# Side-chain replacements in a nanobody against a PBP domain-containing protein

The target is a PBP domain-containing protein from Gammaproteobacteria, possibly just one domain of it.

Target sequence: MTAVCFLLIPGVVWSTENFIVNSNVSQEISSSELRSIFSMRRRTWQDGSAIHVFVLPDQHPVHKSFCKNALGIFSHRLRKTWNRLVFTGTGQAPIEVDSIEEMRSRVMNTPGAIGYAPLQTKDQKNEE

Starting nanobody (numbered sequentially, not by an antibody scheme): QVQLQESGGGLVQAGGSLRLSCAASGRTDLIAIMGWFRQAPGKEREFVAAVFWDDGDTYNADSVKGRFTISRDNAKNTVSLQMNSLKPEDTAVYYCAALVEDTVRGELYIYWGQGTQVTVSS

Backbone model:
């Protein structure tokens, strides 16, 4: 059985950031769909409802990590994609939030929302 | 604040060529993209071509691929649009545009030129 060799890969470690969605979003999201959504090329869920994409600032460490590990692209490449859409009038940039706390709040309170955050323990450290 | 000044429009016969230029002034250090749009009578303004200011990467609308070439001169903050194999359907007012990143406010602004008329006669 080759399952023992898979345990040498630190799969749990690379899940420190993951996408989060509003509770009304029920569809599964593949890696390629995730890239299309955050590149703002895909604007509707399978049921036709609008996707609302939230991001942290380009230089935020969580944003850079999410782009690299989940999307497989550098954050500056993603910014170029958004700037092209805005300039050509063929799309919009995502909504920028200033903090992970705001990200979680906006995604929780916006139907159709998607964002990302670090994987969190049962409680927030230090309650700050 | 960015100001844009176009030049080079005019009347040309089908199959001919024109070269448009656009010079940017003001807060040009924050320009991310410059490019061209056009608006024909009774139609919506449409994208034509753009160049990224940082690396010179370009892209064109499908309707002008292979015929129009956008280029930049960073030293003069100028973009040019070489228009070849012109068709009557290319007749429009051509607008220069610049996308500016305001990193202090995290905002994007688009500034527009006044427009220059291009007329392609058959």
């Amino acid at each position: 059985m080759t399952a023992v060799c898979f345990l040498l890969i630190p799969g749990v470690v690379w899940s420190t950031e993951n996408f989060i969605v509003n509770s009304n979003v029920s569809q599964e999201i593949s890696s390629s769909e995730l890239r299309s959504i955050f590149s703002m090329r895909r604007r509707t869920w399978q049921d036709g409802s609008a996707i609302h994409v939230f991001v942290l600032p380009d230089q935020h460490p969580v944003h850079k990590s999410f782009c690299k590990n989940a999307l497989g692209i550098f954050s500056h490449r993603l910014r170029k994609t958004w700037n092209r859409l805005v300039f050509t009038g063929t799309g919009q940039a995502p909504i920028e939030v200033d903090s992970i706390e705001e990200m979680r709040s906006r995604v929780m309170n916006t139907p159709g929302a998607i964002g990302y955050a670090p994987l969190q323990t049962k409680d927030q450290k230090n309650e700050e | 604040q960015v100001q844009l000044q176009e030049s080079g429009g005019g009347l040309v016969q089908a199959g001919g060529s024109l070269r448009l230029s656009c010079a940017a002034s003001g807060r040009t250090d924050l320009i991310a993209i410059m490019g061209w749009f056009r608006q024909a009578p009774g139609k919506e303004r449409e994208f034509v071509a753009a160049v990224f200011w940082d690396d010179g990467d370009t892209y064109n609308a499908d309707s002008v691929k292979g015929r129009f070439t956008i280029s930049r001169d960073n030293a003069k903050n100028t973009v040019s649009l070489q228009m070849n194999s012109l068709k009557p359907e290319d007749t429009a007012v051509y607008y220069c545009a610049a996308l500016v990143e305001d990193t202090v406010r995290g905002e994007l602004y688009i500034y527009w030129g006044q427009g220059t008329q291009v007329t392609v006669s058959s």

All structures and binding changes here are computed predictions, not lab measurements.

## Round 1: G106S

The predicted verdict on G106S is an improved binder. Neither glycine nor serine makes a steady target contact from this CDR3 position, so the contacts don't explain the gain. Serine allows fewer backbone conformations than glycine and may help settle the loop. S106 is carried forward.

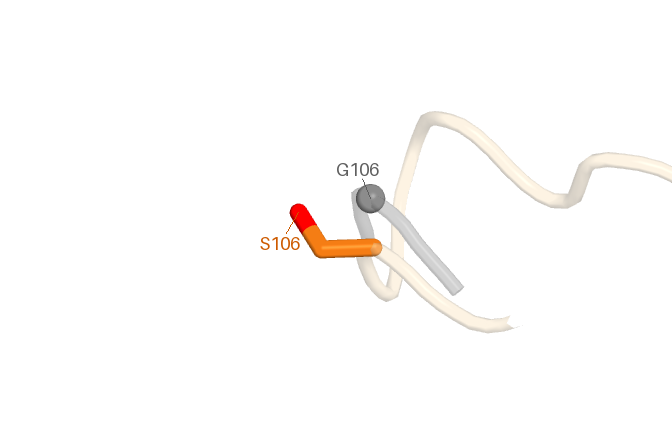
G106S, with no target residue near enough to draw; close-ups show the old side chain in gray, the new one in orange and target residues in blue. Each close-up shows one of several predicted models, with close polar atoms joined by dashes; the text counts only contacts that most of the models share.

## Round 2: E101Q and T103P

Predicted binding after E101Q and T103P, both in CDR3, is better than that of the running best. The binder's E101 hydrogen-bonds to target N83. Glutamine keeps that bond, drops the negative charge and also rests against target R79. Position 103 has no steady contact as either threonine or proline, though proline could stiffen the loop. This round can't divide the credit between the replacements, and both are kept.

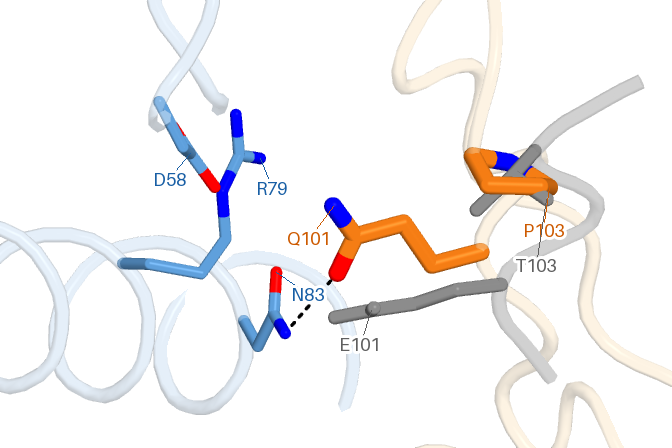
E101Q and T103P, with target D58, R79 and N83.

## Round 3: F52W

If the binder takes on F52W in CDR2, its engagement with the target is expected to be preserved. Phenylalanine lies against target K80 and R84, and tryptophan does the same. The long stems of lysine and arginine can accommodate either ring, but the larger one finds no new partner. The running best keeps F52.

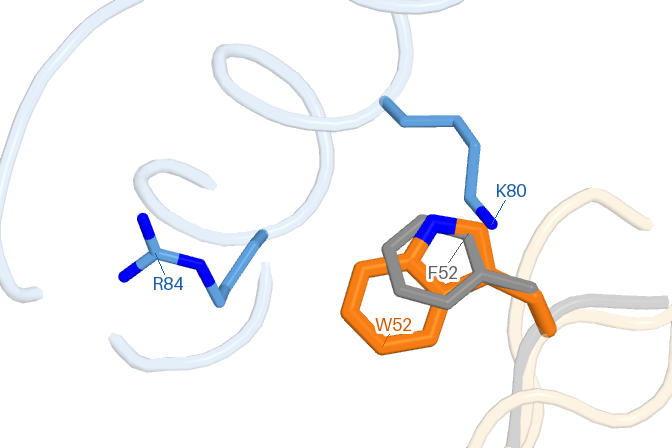
F52W, with target K80 and R84.

## Round 4: D102H

D102H in CDR3 comes up as a possible affinity gain in the prediction. Neither the old aspartate nor the new histidine holds a steady target contact. The change shows up further along the loop, where binder R105 now hydrogen-bonds to the backbone of target E96 and forms salt bridges with target D98 and E102.

My reading is that removing a negative charge makes it easier for the loop to approach this acidic patch, or frees the arginine to reach it. H102 joins the running best.

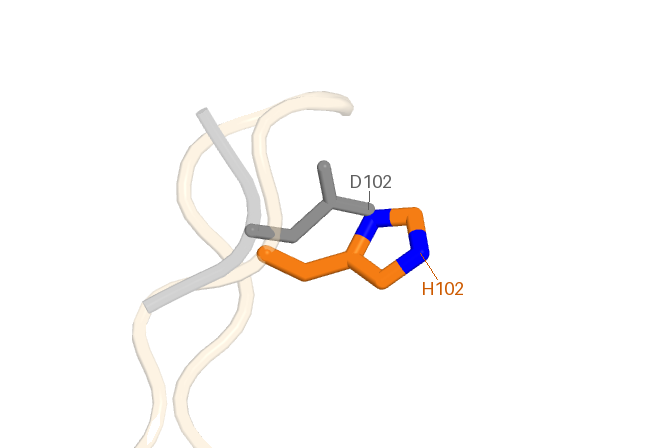
D102H, with no target residue near enough to draw.

## Round 5: R105S

When R105S is introduced into the running best, modelled binding is greatly weakened. The binder's arginine lies along target E96 and D98, bonds to the E96 backbone and pairs with the charges of target D98 and E102. Serine is short and neutral, and only grazes E96. A hydrogen bond that binder S106 makes to target R79 in the running best also disappears.

R105 does sit near a like charge, target R106, but the surrounding acids seem to more than make up for that. The arginine stays.

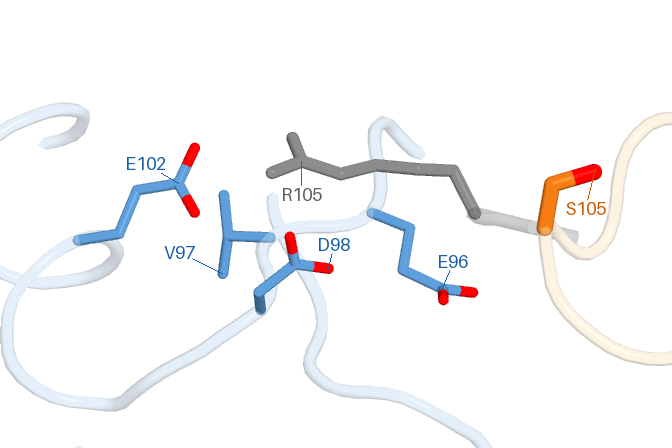
R105S, with target E96, V97, D98 and E102.

## Round 6: L108M

The model's verdict on L108M is a badly impaired binder. Leucine at this CDR3 position sits against target V86. Methionine loses that contact and only brushes target R79 and N83. Meanwhile, binder Q101 lets go of R79 and N83, and binder R105 loses its bond to the target's E96 backbone.

Both side chains are hydrophobic, so shape is the likely issue. A branched leucine seated on V86 may position the rest of the loop in a way that flexible methionine can't. L108 is retained.

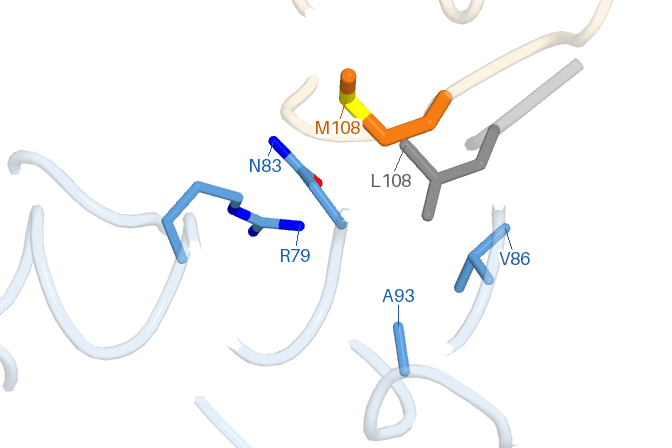
L108M, with target R79, N83, V86 and A93.

## Round 7: D54Q and A97F

With D54Q in CDR2 and A97F in CDR3, predicted binding is far worse than that of the running best. Beforehand, binder D54 has only a marginal contact with target K80, while A97 sits against target F87. Afterward the model can't place the binder reliably, so there are no new contacts to read.

I suspect crowding, since binder I33, F37, F47, A50 and L99 already surround F87 and may leave little room for another ring. D54Q could contribute too, however, and neither replacement is tested alone. Both are dropped.

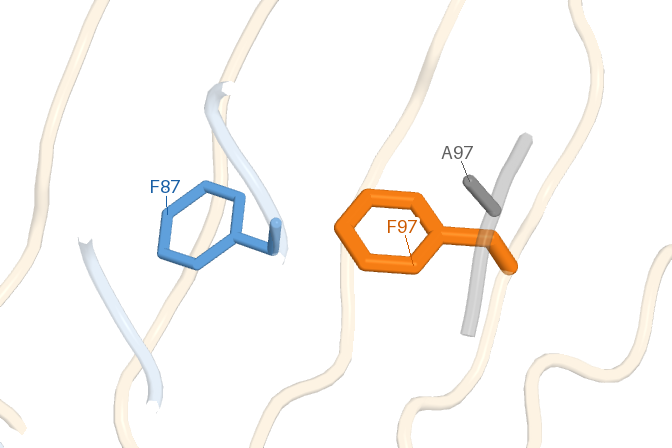
A97F, with target F87.

## Round 8: R105G

Giving the binder R105G is expected to impair its engagement with the target. Glycine retains just a faint contact with target E96, and the arginine's salt bridges and backbone hydrogen bond are gone. Elsewhere, binder F52 regains a contact with target R84 that is absent from the running best.

The loss is plain but smaller than with serine. The regained contact or extra loop flexibility might soften it, though neither explanation is established. R105 stays.

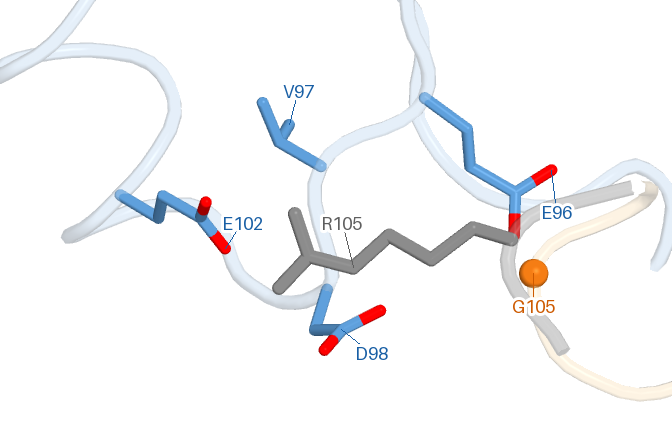
R105G, with target E96, V97, D98 and E102.

## Round 9: F52D

F52D is flagged as possibly making no difference to predicted affinity. Aspartate lies against target K80, as the phenylalanine does, and binder D57 settles against that lysine too. Binder Q101 loses its hydrogen bond to target N83, with no evident net cost.

Since tryptophan and aspartate are both tolerated, position 52 doesn't appear to need a ring. An acid may suit the positive surroundings well enough to offset the lost bulk. With no gain, F52 remains.

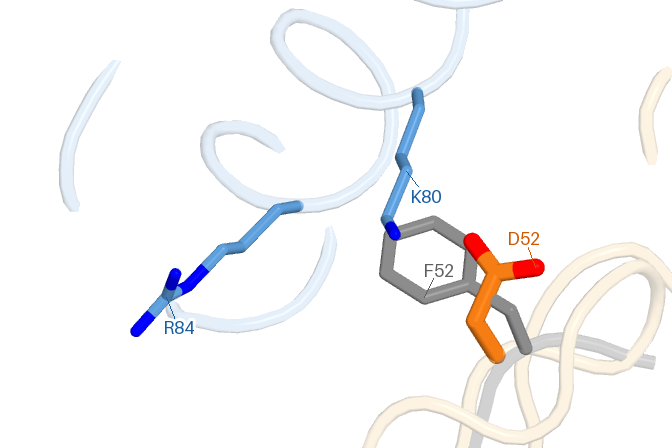
F52D, with target K80 and R84.

## Round 10: Q101E

When Q101E restores the starting glutamate, predicted binding drops sharply. Glutamine rests against target R79 and hydrogen-bonds to target N83. Glutamate now forms a salt bridge with R79, but it lacks the N83 bond and sits close to the negative target D58.

A new salt bridge can look attractive while the whole environment is unfavorable, and repulsion from D58 plausibly outweighs it here. This round shows that glutamine matters in the current design, though it says nothing about what P103 adds. Q101 is kept.

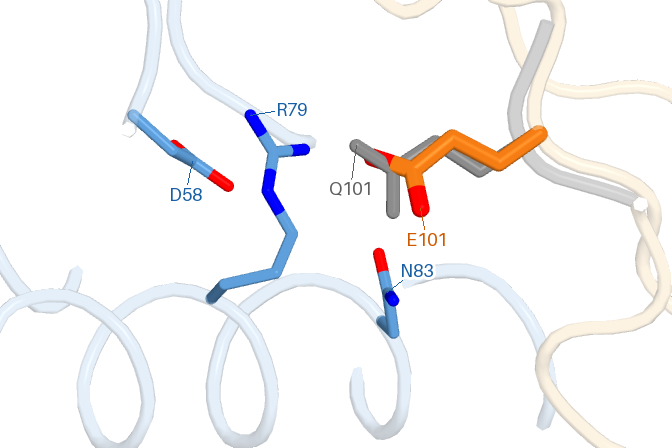
Q101E, with target D58, R79 and N83.

## Round 11: Q101K

For Q101K, the computed verdict is a severely impaired binder. Lysine makes no steady target contact, giving up both R79 and N83. Binder R105 also loses its bond to the target's E96 backbone and its salt bridge with target E102, and moves away from target R106.

A positive charge might suit target D58, but it would also have to sit beside R79. With both charges faring poorly, this mixed site seems to prefer a neutral amide. The running best is unchanged.

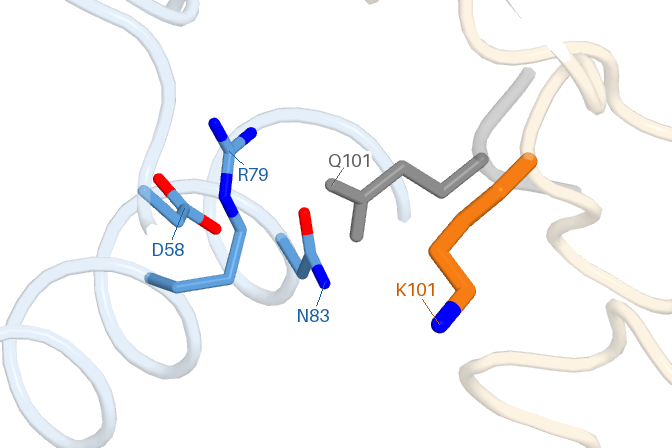
Q101K, with target D58, R79 and N83.

## Round 12: D57R and Q101H

Binding after D57R in CDR2 and Q101H in CDR3 is predicted to fall far below that of the running best. Binder D57 forms a salt bridge with target K80, whereas arginine carries the same charge as that lysine and finds no steady partner. Histidine at 101 only skims target N83 and loses R79. Binder R105 also loses its bonds to target E96, D98 and E102.

Either the charge reversal or the shorter, stiffer histidine could be responsible, and the round can't separate them. Neither is carried forward.

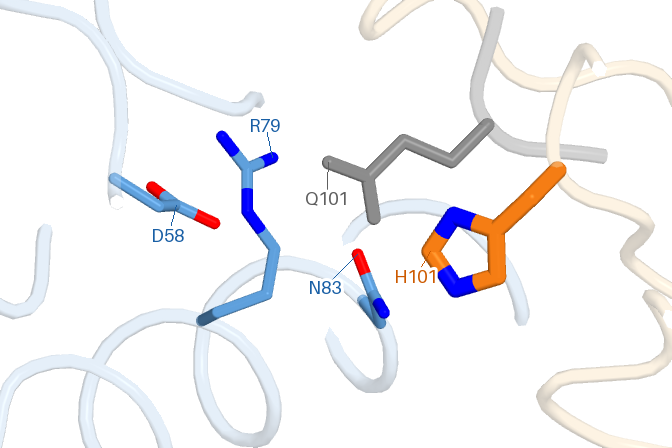
Q101H, with target D58, R79 and N83.

## Round 13: G35D

If the binder takes on G35D in CDR1, its modelled engagement with the target is heavily impaired. G35 makes only slight contact with target F87, and with aspartate the model finds no trustworthy arrangement of the complex.

A glycine can matter for the space it leaves. Aspartate would probably push both bulk and charge into the hydrophobic pocket that receives the F87 ring. G35 stays.

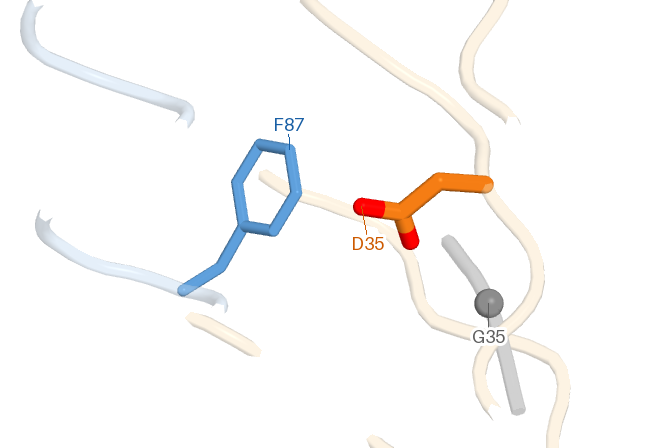
G35D, with target F87.

## Round 14: R105I

R105I is flagged for a possible large loss of predicted affinity. Isoleucine has no steady target contact, so the arginine's interactions with target E96, D98 and E102 all go. As with serine, binder S106 loses its hydrogen bond to target R79.

Hydrophobic bulk is apparently no substitute here. Serine, glycine and isoleucine all lack arginine's reach and positive charge, which is the simplest explanation for their losses. R105 is retained.

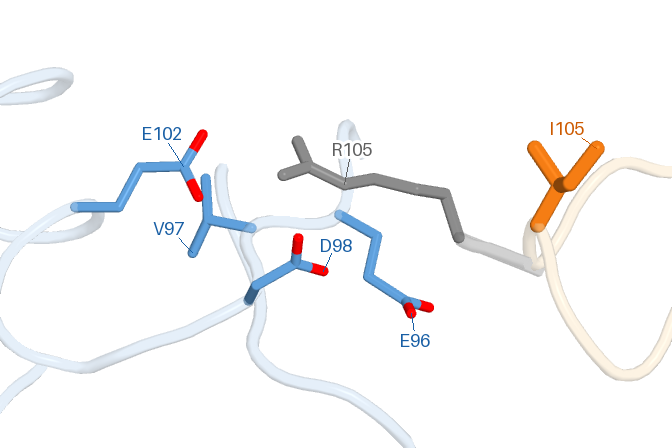
R105I, with target E96, V97, D98 and E102.

## Round 15: L99E

When L99E goes into CDR3 of the running best, binding is predicted to weaken. Leucine lies against target N83 and F87. Glutamate keeps those contacts and adds a hydrogen bond to the F87 backbone, while binder L108 picks up a contact with N83.

The extra contacts don't translate into a better design. Stripping water from a charged group beside the F87 ring probably costs more than the hydrogen bond returns. L99 stays.

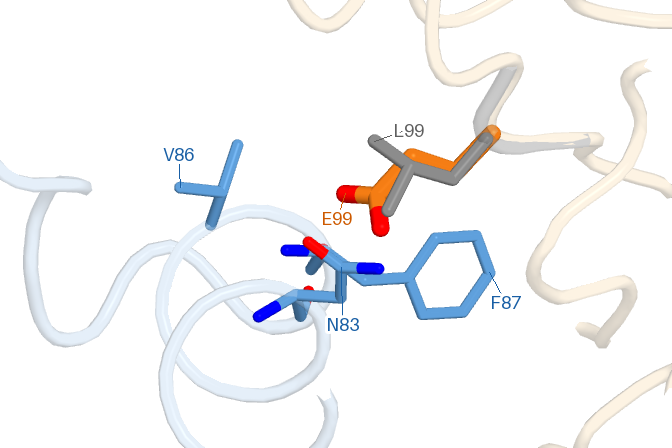
L99E, with target N83, V86 and F87.

## Round 16: L99I

The predicted verdict on L99I is a strongly impaired binder. Leucine fits against target N83 and F87, but with isoleucine the model gives no dependable binding position to inspect.

This conservative-looking replacement fares worse than glutamate. Isoleucine branches right next to the backbone, whereas leucine and glutamate branch further out, so it may crowd its neighbors or distort the loop. L99 is kept.

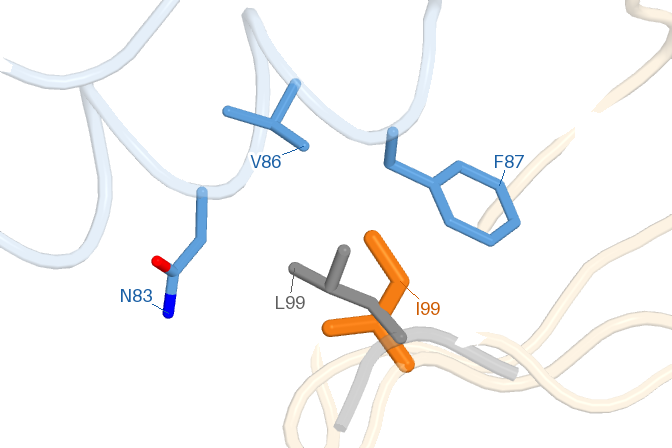
L99I, with target N83, V86 and F87.

## The final design and what the predictions favor

The best design is the one from round 4, carrying G106S, E101Q, T103P and D102H. Its predicted binding is far better than that of the start, and its interface is modelled with confidence.

Final sequence: QVQLQESGGGLVQAGGSLRLSCAASGRTDLIAIMGWFRQAPGKEREFVAAVFWDDGDTYNADSVKGRFTISRDNAKNTVSLQMNSLKPEDTAVYYCAALVQHPVRSELYIYWGQGTQVTVSS

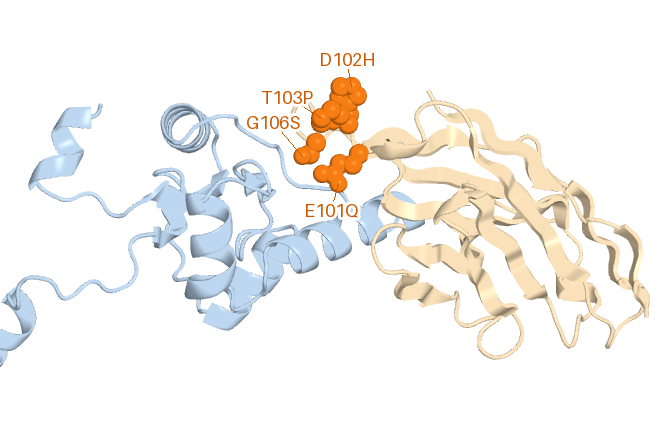
The final complex, with the target in pale blue, the binder in pale orange and side chains that differ from the start as orange spheres.

The predictions favor a close-fitting hydrophobic pocket for target F87, built from binder I33, F37, F47, A50, A97 and L99, with glycine leaving room at 35. Binder F47 and Y59 cover target T88, Y59 also meets R84, and L108 sits on V86. Leucine is preferred at both 99 and 108, even over similar hydrophobic residues.

Around that core, the predictions favor matching each polar patch. Binder R105 needs its length and positive charge for target E96, D98 and E102, and is engaged once histidine replaces the binder's D102. Neutral Q101 suits the site among target D58, R79 and N83, while binder S106 hydrogen-bonds to target R79 and E96. Binder D55 and D57 pair with target K80, and position 52 beside it is forgiving.

The things to avoid are charge at binder 101, charge or added bulk in the F87 pocket, branching next to the backbone at 99, and shorter, uncharged replacements for R105.